Biochemist: The site includes an unusual lysine, the one that normally carries the lipoyl group of our target, bacterial glycine cleavage system H protein. The binder is a 118-residue nanobody, numbered sequentially rather than by an antibody scheme.

Target: MSQTRFTEDHEWIKTEGDGPATVGITPYAAEQLGDVVFVELPEVGKSFKKGDEIAVVESVKAASEIYAPVSGKVVEVNGALEDAPGKVNEDAHGAGWFFKLEVADASELDALMDEAAYQKHVD

Starting nanobody: EVQLVESGGGLVQPGGSLRLSCAASGYTSSIHFIGWYRQAPGKGREFVAAILRSGRTVYADSVKGRFTISRDNSKNTVYLQMNSLRAEDTAVYYCAAALRRFGGPDYWGQGTQVTVSS

Backbone model:
């Protein structure tokens, strides 16, 4: 069963059954940034706590830290963003994903917004 | 509110150096990044450099290796050290602060002129 949750800071996290969760930034965040030109991805195998800085995104007009939406261990990164960072703008929930986490504490997912709550947050 | 006051602009020869300062006051604890933008005559405002809340620094490609951004938290001041200046660096330099993580700056200073000319 697939489920997507959102932080107030415009990260999304998608779970599909028992496998690792996929993390990225929302189309809203990508639109606010403008054309993304660089993404600094975390080291595979490194563990982070919820709220830790885990990535950096840079656009033609701004830059921001990306924070871990939940505690976990990085198991995969999207290497395609090294050559094609604009995928973050083009397909934020798909090809524009950043990294995958092995979630350490599933209860942290329950505290995040569902899609309806997130839509109200950005409206 | 956040208030930003720039200083340190001036006239300098090519190859020279200048150090800009940006003093921030007000609700500075809410700032996600503070940085520098510049606007040359007849052009739009362009990103130069920023220091993020975490202390990470980001630079436009055109200034990497020549400009260094730094922060003194005890003075709520951000500095831009500009070395190896070129004629194309001539612009009004603006300090800017973002309260949102995305979308660019929410607050701007009044600007300081930097002119690189023989």
């Amino acid at each position: 069963m697939s489920q997507t949750r959102f932080t107030e800071d415009h990260e999304w996290i998608k779970t599909e059954g028992d496998g690792p969760a996929t993390v990225g930034i929302t189309p809203y965040a990508a639109e606010q940034l403008g054309d993304v030109v660089f993404v600094e991805l975390p080291e595979v195998g490194k563990s982070f706590k919820k709220g830790d800085e885990i990535a950096v995104v840079e656009s033609v007009k701004a830059a921001s830290e990306i924070y871990a939406p939940v505690s976990g261990k990085v198991v995969e990164v999207n290497g395609a963003l090294e050559d094609a960072p604009g995928k973050v703008n083009e397909d934020a929930h798909g090809a524009g994903w950043f990294f995958k986490l092995e979630v350490a504490d599933a209860s942290e997912l329950d505290a995040l917004m569902d899609e309806a709550a997130y839509q109200k947050h950005v409206d | 509110e956040v208030q930003l006051v720039e200083s340190g602009g001036g006239l300098v020869q090519p190859g020279g150096s200048l150090r800009l300062s940006c003093a921030a006051s007000g609700y500075t604890s809410s700032i996600h990044f503070i940085g520098w933008y510049r606007q040359a005559p007849g052009k739009g405002r362009e990103f130069v450099a920023a220091i993020l809340r975490s202390g990470r620094t980001v630079y436009a490609d055109s200034v990497k290796g020549r400009f260094t951004i730094s922060r003194d938290n005890s003075k709520n001041t951000v500095y831009l050290q500009m070395n190896s200046l070129r004629a194309e660096d001539t612009a009004v330099y603006y300090c800017a602060a973002a309260l949102r993580r995305f979308g660019g700056p929410d607050y701007w200073g009044q600007g300081t002129q930097v002119t690189v000319s023989s």

How do they meet?

Structural biologist: Every structure and outcome here comes from computation, not experiment. That lysine, K61, lies in a target loop against the binder's framework residues Y37 and F47. The binder's CDR2 covers the target strand from A63 to E65 and reaches the acidic E40 and E53. CDR3 spans the acidic D9 and E11 and a largely nonpolar patch around A29, L33 and I66.

Biochemist: Take the binder substitutions in turn. What does L52I+G103S do, in CDR2 and CDR3?

Structural biologist: It ranks lower than the starting design. Binder L52 rests on target A63, S64 and E65, while G103 only grazes Q32 and K61. The variant has no reliable pose, so I cannot describe its contacts or separate the two substitutions.

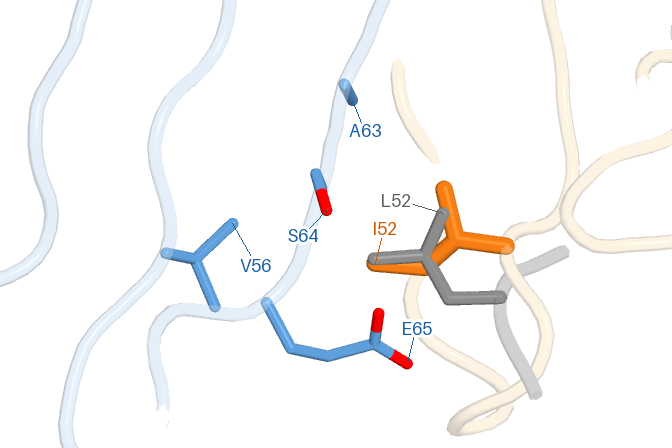
L52I beside target A63, S64 and E65, with the old side chain gray, the new one orange and target residues blue. Throughout, dashed lines are the polar contacts of just the one model drawn; some don't hold up in repeat predictions, and the text doesn't count them.

Biochemist: And F33Y+L52Y, in CDR1 and CDR2?

Structural biologist: The predicted effect is strongly negative. Binder F33 lies against target A62, next to the strand that L52 covers. Tyrosines add hydroxyls and bulk that may fit poorly against such small residues, but without a dependable pose that is conjecture.

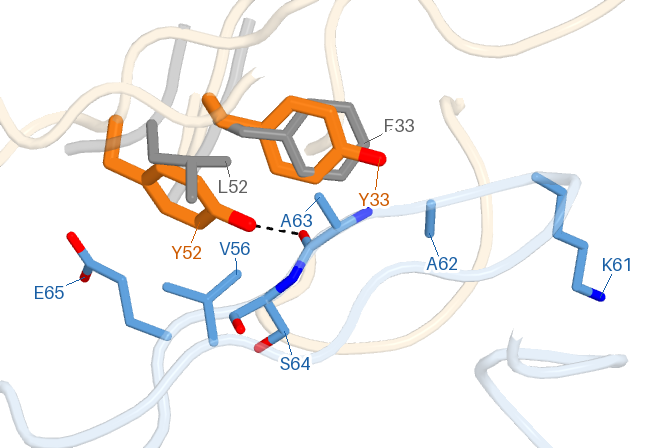
L52Y and F33Y with the target stretch from K61 to E65.

Biochemist: What about R53L+F102R?

Structural biologist: That ranks much lower, and its placement is uncertain. Binder R53 merely brushes target E65, but F102 nestles among H10, A29, L33, S64 and I66. Burying a charge there would plausibly be costly, though R53L may contribute.

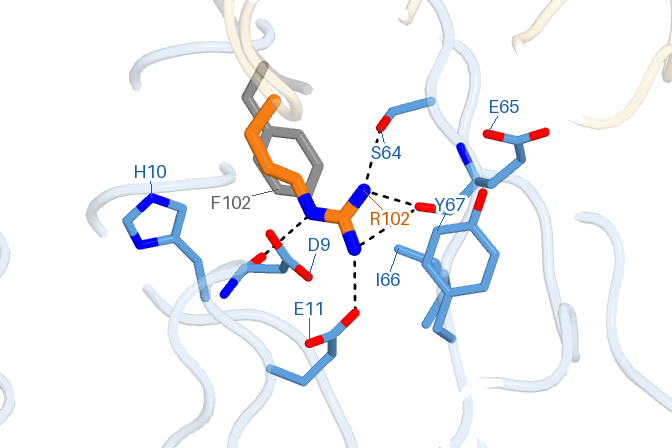
F102R near target H10, S64 and I66.

Biochemist: How does R56V+F102I fare?

Structural biologist: Far lower, with no trustworthy pose. Valine cannot make binder R56's salt bridges to target E40 and E53, and isoleucine reshapes the side chain in the nonpolar patch. Either could be responsible.

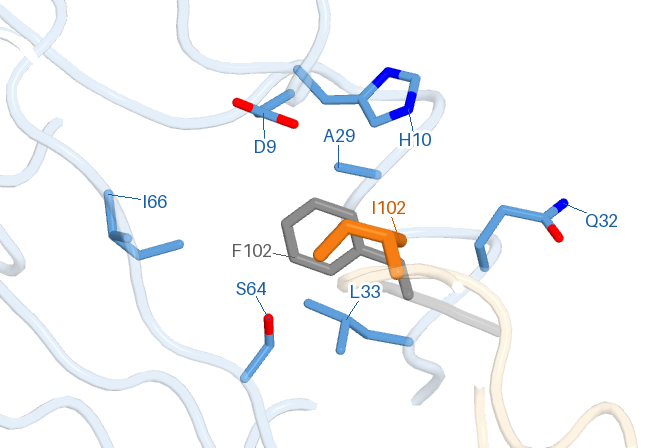
F102I with target H10, A29, L33 and I66.

Biochemist: Then F33Y+R101P?

Structural biologist: It ranks far below the starting design. Binder R101 forms salt bridges with target D9 and E11, lies against Y67, and hydrogen-bonds to S64 and the backbones of D9 and E65. Proline has neither the charge nor a backbone NH. However, the pose is unresolved and F33Y is present too.

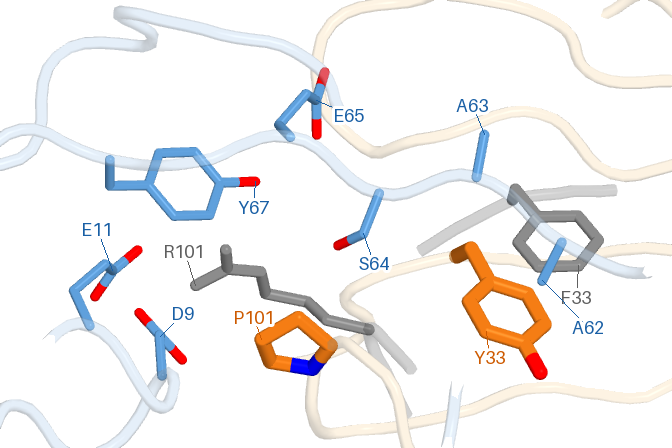
R101P and F33Y with target D9, E11, A62 and Y67.

Biochemist: What does G104F do in CDR3?

Structural biologist: It ranks higher and becomes the working design. Binder G104 hardly reaches target A62, whereas F104 leans on K61. A lysine has a long hydrocarbon stem beneath its charge, and covering that with a ring probably explains the gain.

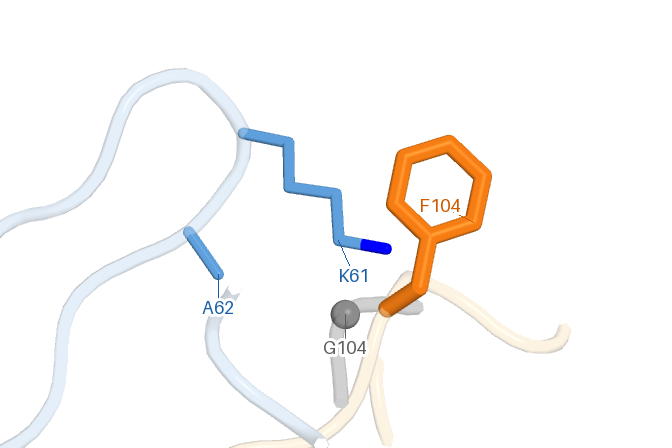
G104F beside target K61 and A62.

Biochemist: On that background, L52M+R101M?

Structural biologist: The predicted effect is very negative, and no clear pose emerges. Methionine is more flexible than the leucine on the target strand, and it cannot replace R101's charge pairing with target D9 and E11. Their separate costs are unknown.

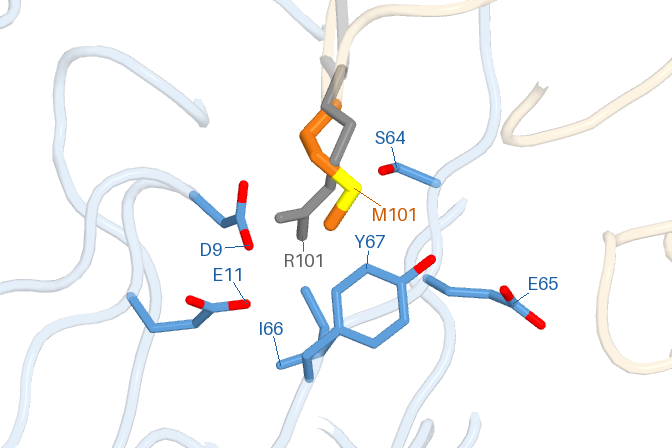
R101M with target D9, E11, E65 and Y67.

Biochemist: And S54Q+R101I?

Structural biologist: This ranks below the working design. Binder Q54 keeps the backbone hydrogen bond to target E65 and touches Y67, but loses the serine's side-chain bond. I101 still sits against D9 and Y67, without arginine's salt bridges or hydrogen bonds. Packing alone seems a poor substitute at this acidic spot.

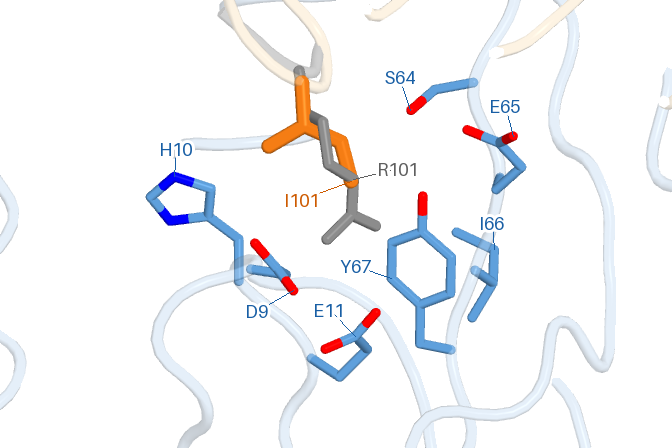
R101I near target D9, E11 and Y67.

Biochemist: What happens with L52I+F104Y?

Structural biologist: It ranks much lower. Binder I52 touches the same target residues as leucine, A63, S64 and E65, while Y104 loses the K61 contact and finds no stable alternative. That loss may matter, but isoleucine could also fit less well, and the contacts do not explain so large a drop.

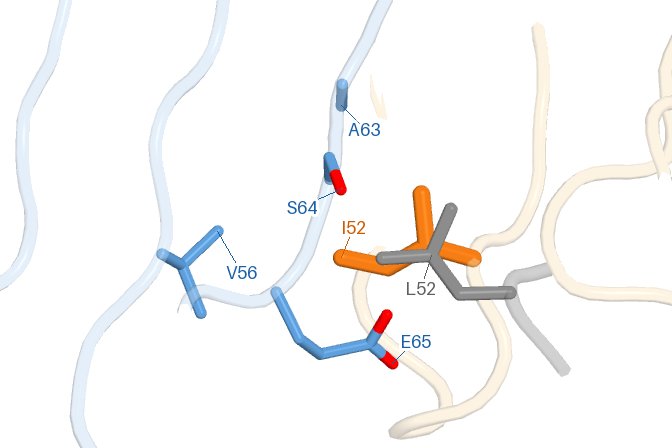
L52I against target A63, S64 and E65.

Biochemist: R53I by itself?

Structural biologist: The predicted effect is negative. Arginine only skims target E65, and isoleucine skims E65 and Y67, while binder H32 gains a hydrogen bond to E65. Those contacts do not account for the result. Perhaps a positive charge helps near this acidic surface even without a salt bridge.

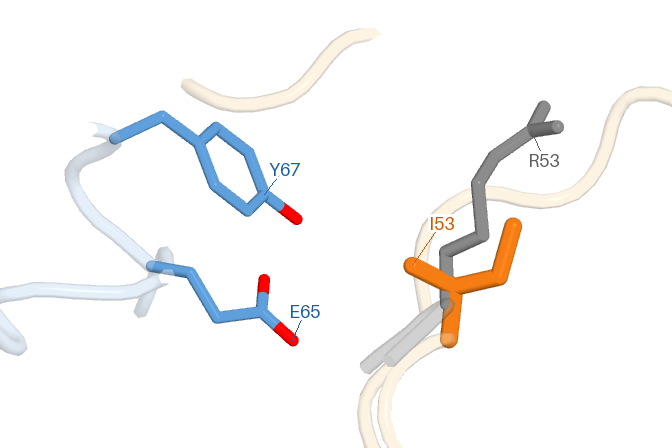
R53I beside target E65 and Y67.

Biochemist: How about F33L+R100W, in CDR1 and CDR3?

Structural biologist: Lower than the working design. There, binder F33 covers target A62 and A63, but L33 reaches only A63. R100 just grazes Y28, and W100 makes no lasting contact. Reduced coverage of the alanines or the missing charge could explain it.

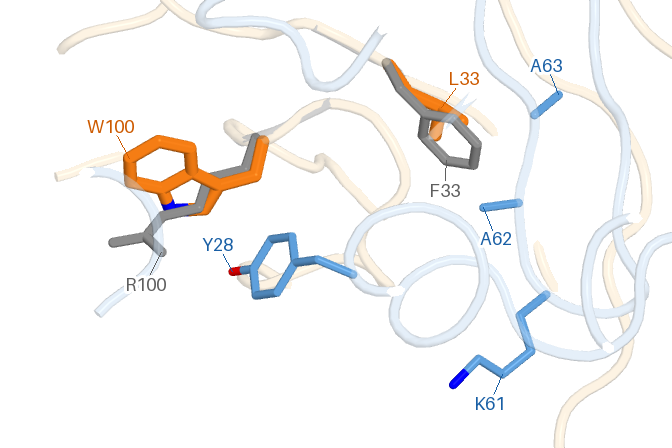
F33L and R100W with target Y28, A62 and A63.

Biochemist: What does F102I do alone?

Structural biologist: It ranks far lower. In the working design, binder F102 contacts target H10, I25, A29, L33, V57, S64 and I66, and its backbone hydrogen-bonds to that of L33. Isoleucine yields no reliable pose. Being hydrophobic is apparently not enough, and branching right beside the backbone may be the problem.

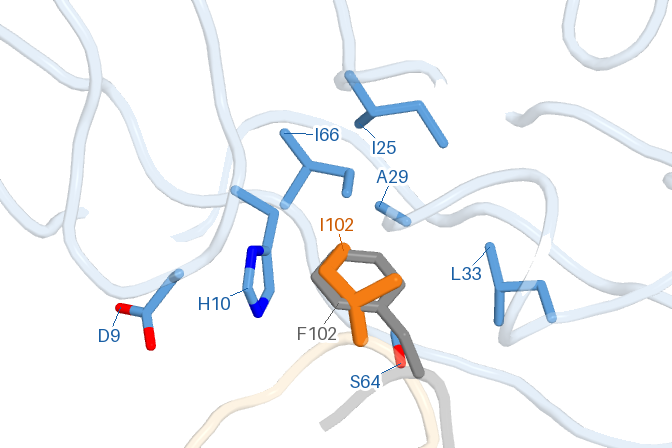
F102I among target H10, I25, A29, L33 and I66.

Biochemist: And S54G+R56G, both in CDR2?

Structural biologist: The pair has a negative predicted effect. Binder G54 retains the backbone hydrogen bond to target E65 but gives up the serine's other contacts. G56 loses the salt bridges to E40 and E53 and the packing on V56. I suspect emptying position 56 costs more, though the pair cannot establish that.

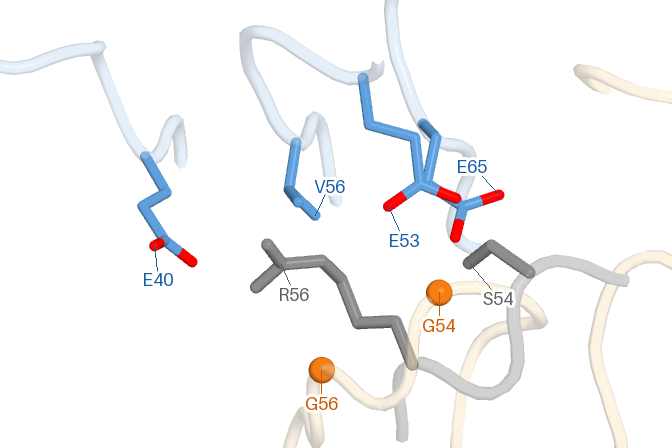
S54G and R56G with target E40, E53, V56 and E65.

Biochemist: What comes of V58L+F104G?

Structural biologist: It ranks much lower, with no dependable pose. Reverting to glycine removes the ring that helped at target K61. Binder V58, in CDR2, fits against target E58 and A63, where a longer leucine might add crowding.

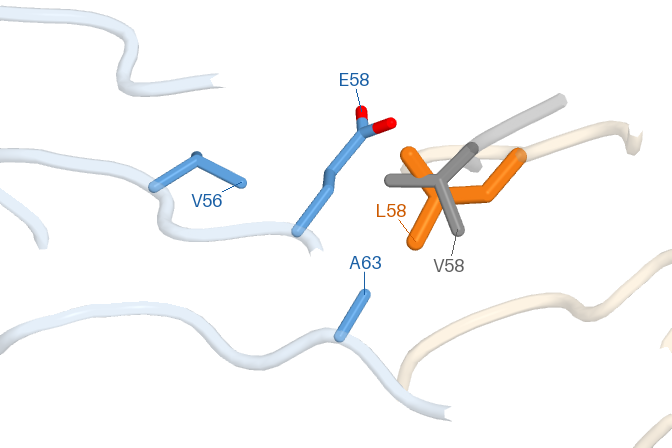
V58L near target V56, E58 and A63.

Biochemist: And S54G+F102L?

Structural biologist: That ranks much higher, so both substitutions join the working design. Binder G54 keeps its backbone bond to target E65. L102 retains most of the ring's neighbours, loses V57, and makes its backbone hydrogen bond to S64 instead of L33. Leucine branches farther out than isoleucine, which may suit this hollow.

Elsewhere, binder H32 meets target Y67, F47 settles on K61, and R56 trades E53 for E58, while R101 loses hydrogen bonds to D9 and S64. The interface seems to have resettled, and neither substitution can claim the gain alone.

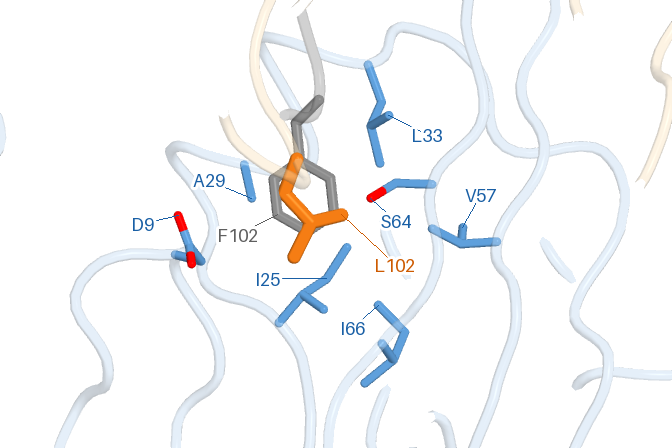
F102L with target I25, A29, L33, S64 and I66.

Biochemist: What does R56H+V58T do?

Structural biologist: Its predicted effect is positive, and both carry forward. Binder H56 gives up arginine's salt bridges to target E40 and E58, but stays against V56 and hydrogen-bonds to E58. T58 loses valine's contact with A63 and adds its own hydrogen bond to E58. Compact donors appear to suit that carboxylate, with threonine supplying a hydroxyl in roughly valine's shape.

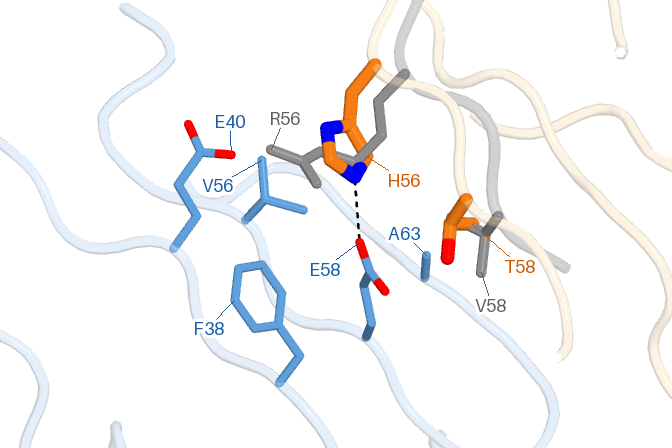
R56H and V58T around target E40, V56 and E58.

Biochemist: And I34V+G103L, in CDR1 and CDR3?

Structural biologist: This ranks higher and becomes the working design. Neither isoleucine nor valine at binder position 34 holds a contact with the target. G103 only brushes target A62, whereas L103 lies against Y28 and Q32 on a helix. Meanwhile, L102 gains E11 and loses A29, L33 and I66. The new helix packing is a plausible cause, although I34V could act indirectly.

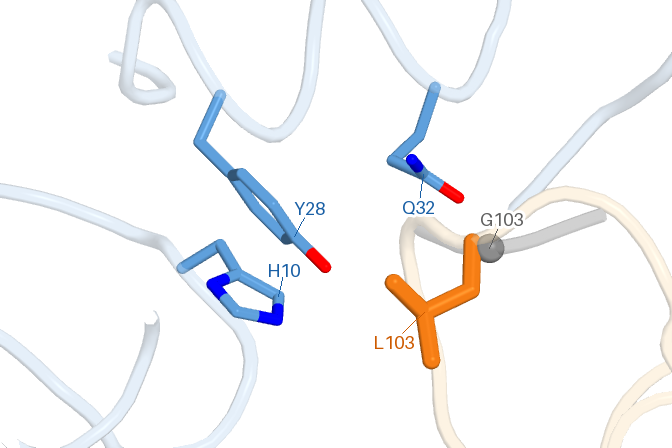
G103L beside target H10, Y28 and Q32.

Biochemist: How does T57I+R101K fare?

Structural biologist: It ranks far lower. Binder T57, in CDR2, hardly touches target E58, and I57 has no persistent contact. K101 keeps the D9 salt bridge and the Y67 packing, but loses E11 and E65. Binder R100 also loses salt bridges to E8 and D9, and H32 leaves Y67, although L102 regains A29 and I66. Arginine's broad guanidinium probably links partners that lysine cannot, but T57I may share the blame.

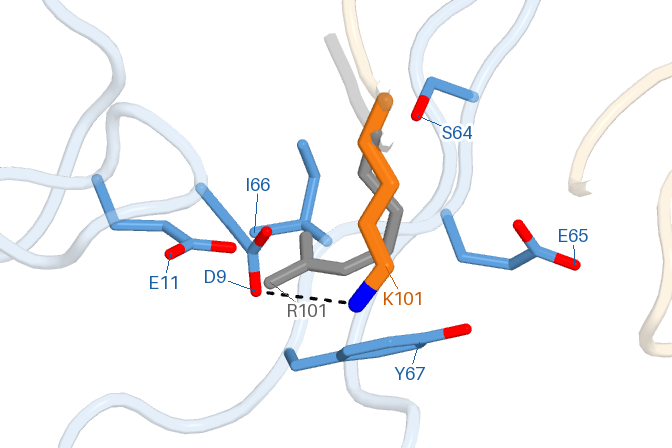
R101K with target D9, E11, E65 and Y67.

Biochemist: Which design comes out best overall?

Structural biologist: The one carrying I34V+S54G+R56H+V58T+F102L+G103L+G104F. It ranks far higher than the start, and its predicted interface is confident.

Its sequence: EVQLVESGGGLVQPGGSLRLSCAASGYTSSIHFVGWYRQAPGKGREFVAAILRGGHTTYADSVKGRFTISRDNSKNTVYLQMNSLRAEDTAVYYCAAALRRLLFPDYWGQGTQVTVSS

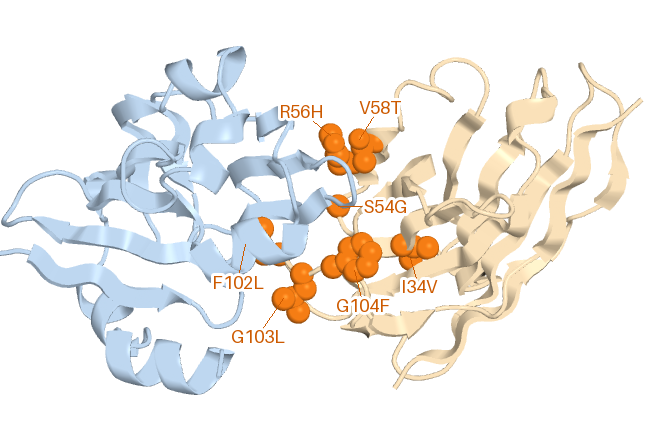
The final complex, with the target pale blue, the binder pale orange and side chains that differ from the start as orange spheres.

Biochemist: So what does this target want from a binder?

Structural biologist: The predictions favor arginines facing the target's acidic patch, with binder R101 bridging D9 and E11 and R100 pairing with E8 and D9. Beside them, they favor nonpolar side chains: L102 near target H10, I25 and S64, L103 on the helix, and F104 on K61, which the framework's Y37 and F47 also hold.

Along the target's A62 to E65 stretch, they favor keeping binder F33 and L52, with the backbone at 53 and 54 hydrogen-bonding to E65. Target E58 suits compact donors such as binder H56 and T58.

The clearest things to avoid are isoleucine at binder positions 102 and 53, each unfavorable alone. Every variant replacing F33, L52 or R101 also ranks lower, as do those giving up F104, but those substitutions all come in pairs, so that advice is less certain.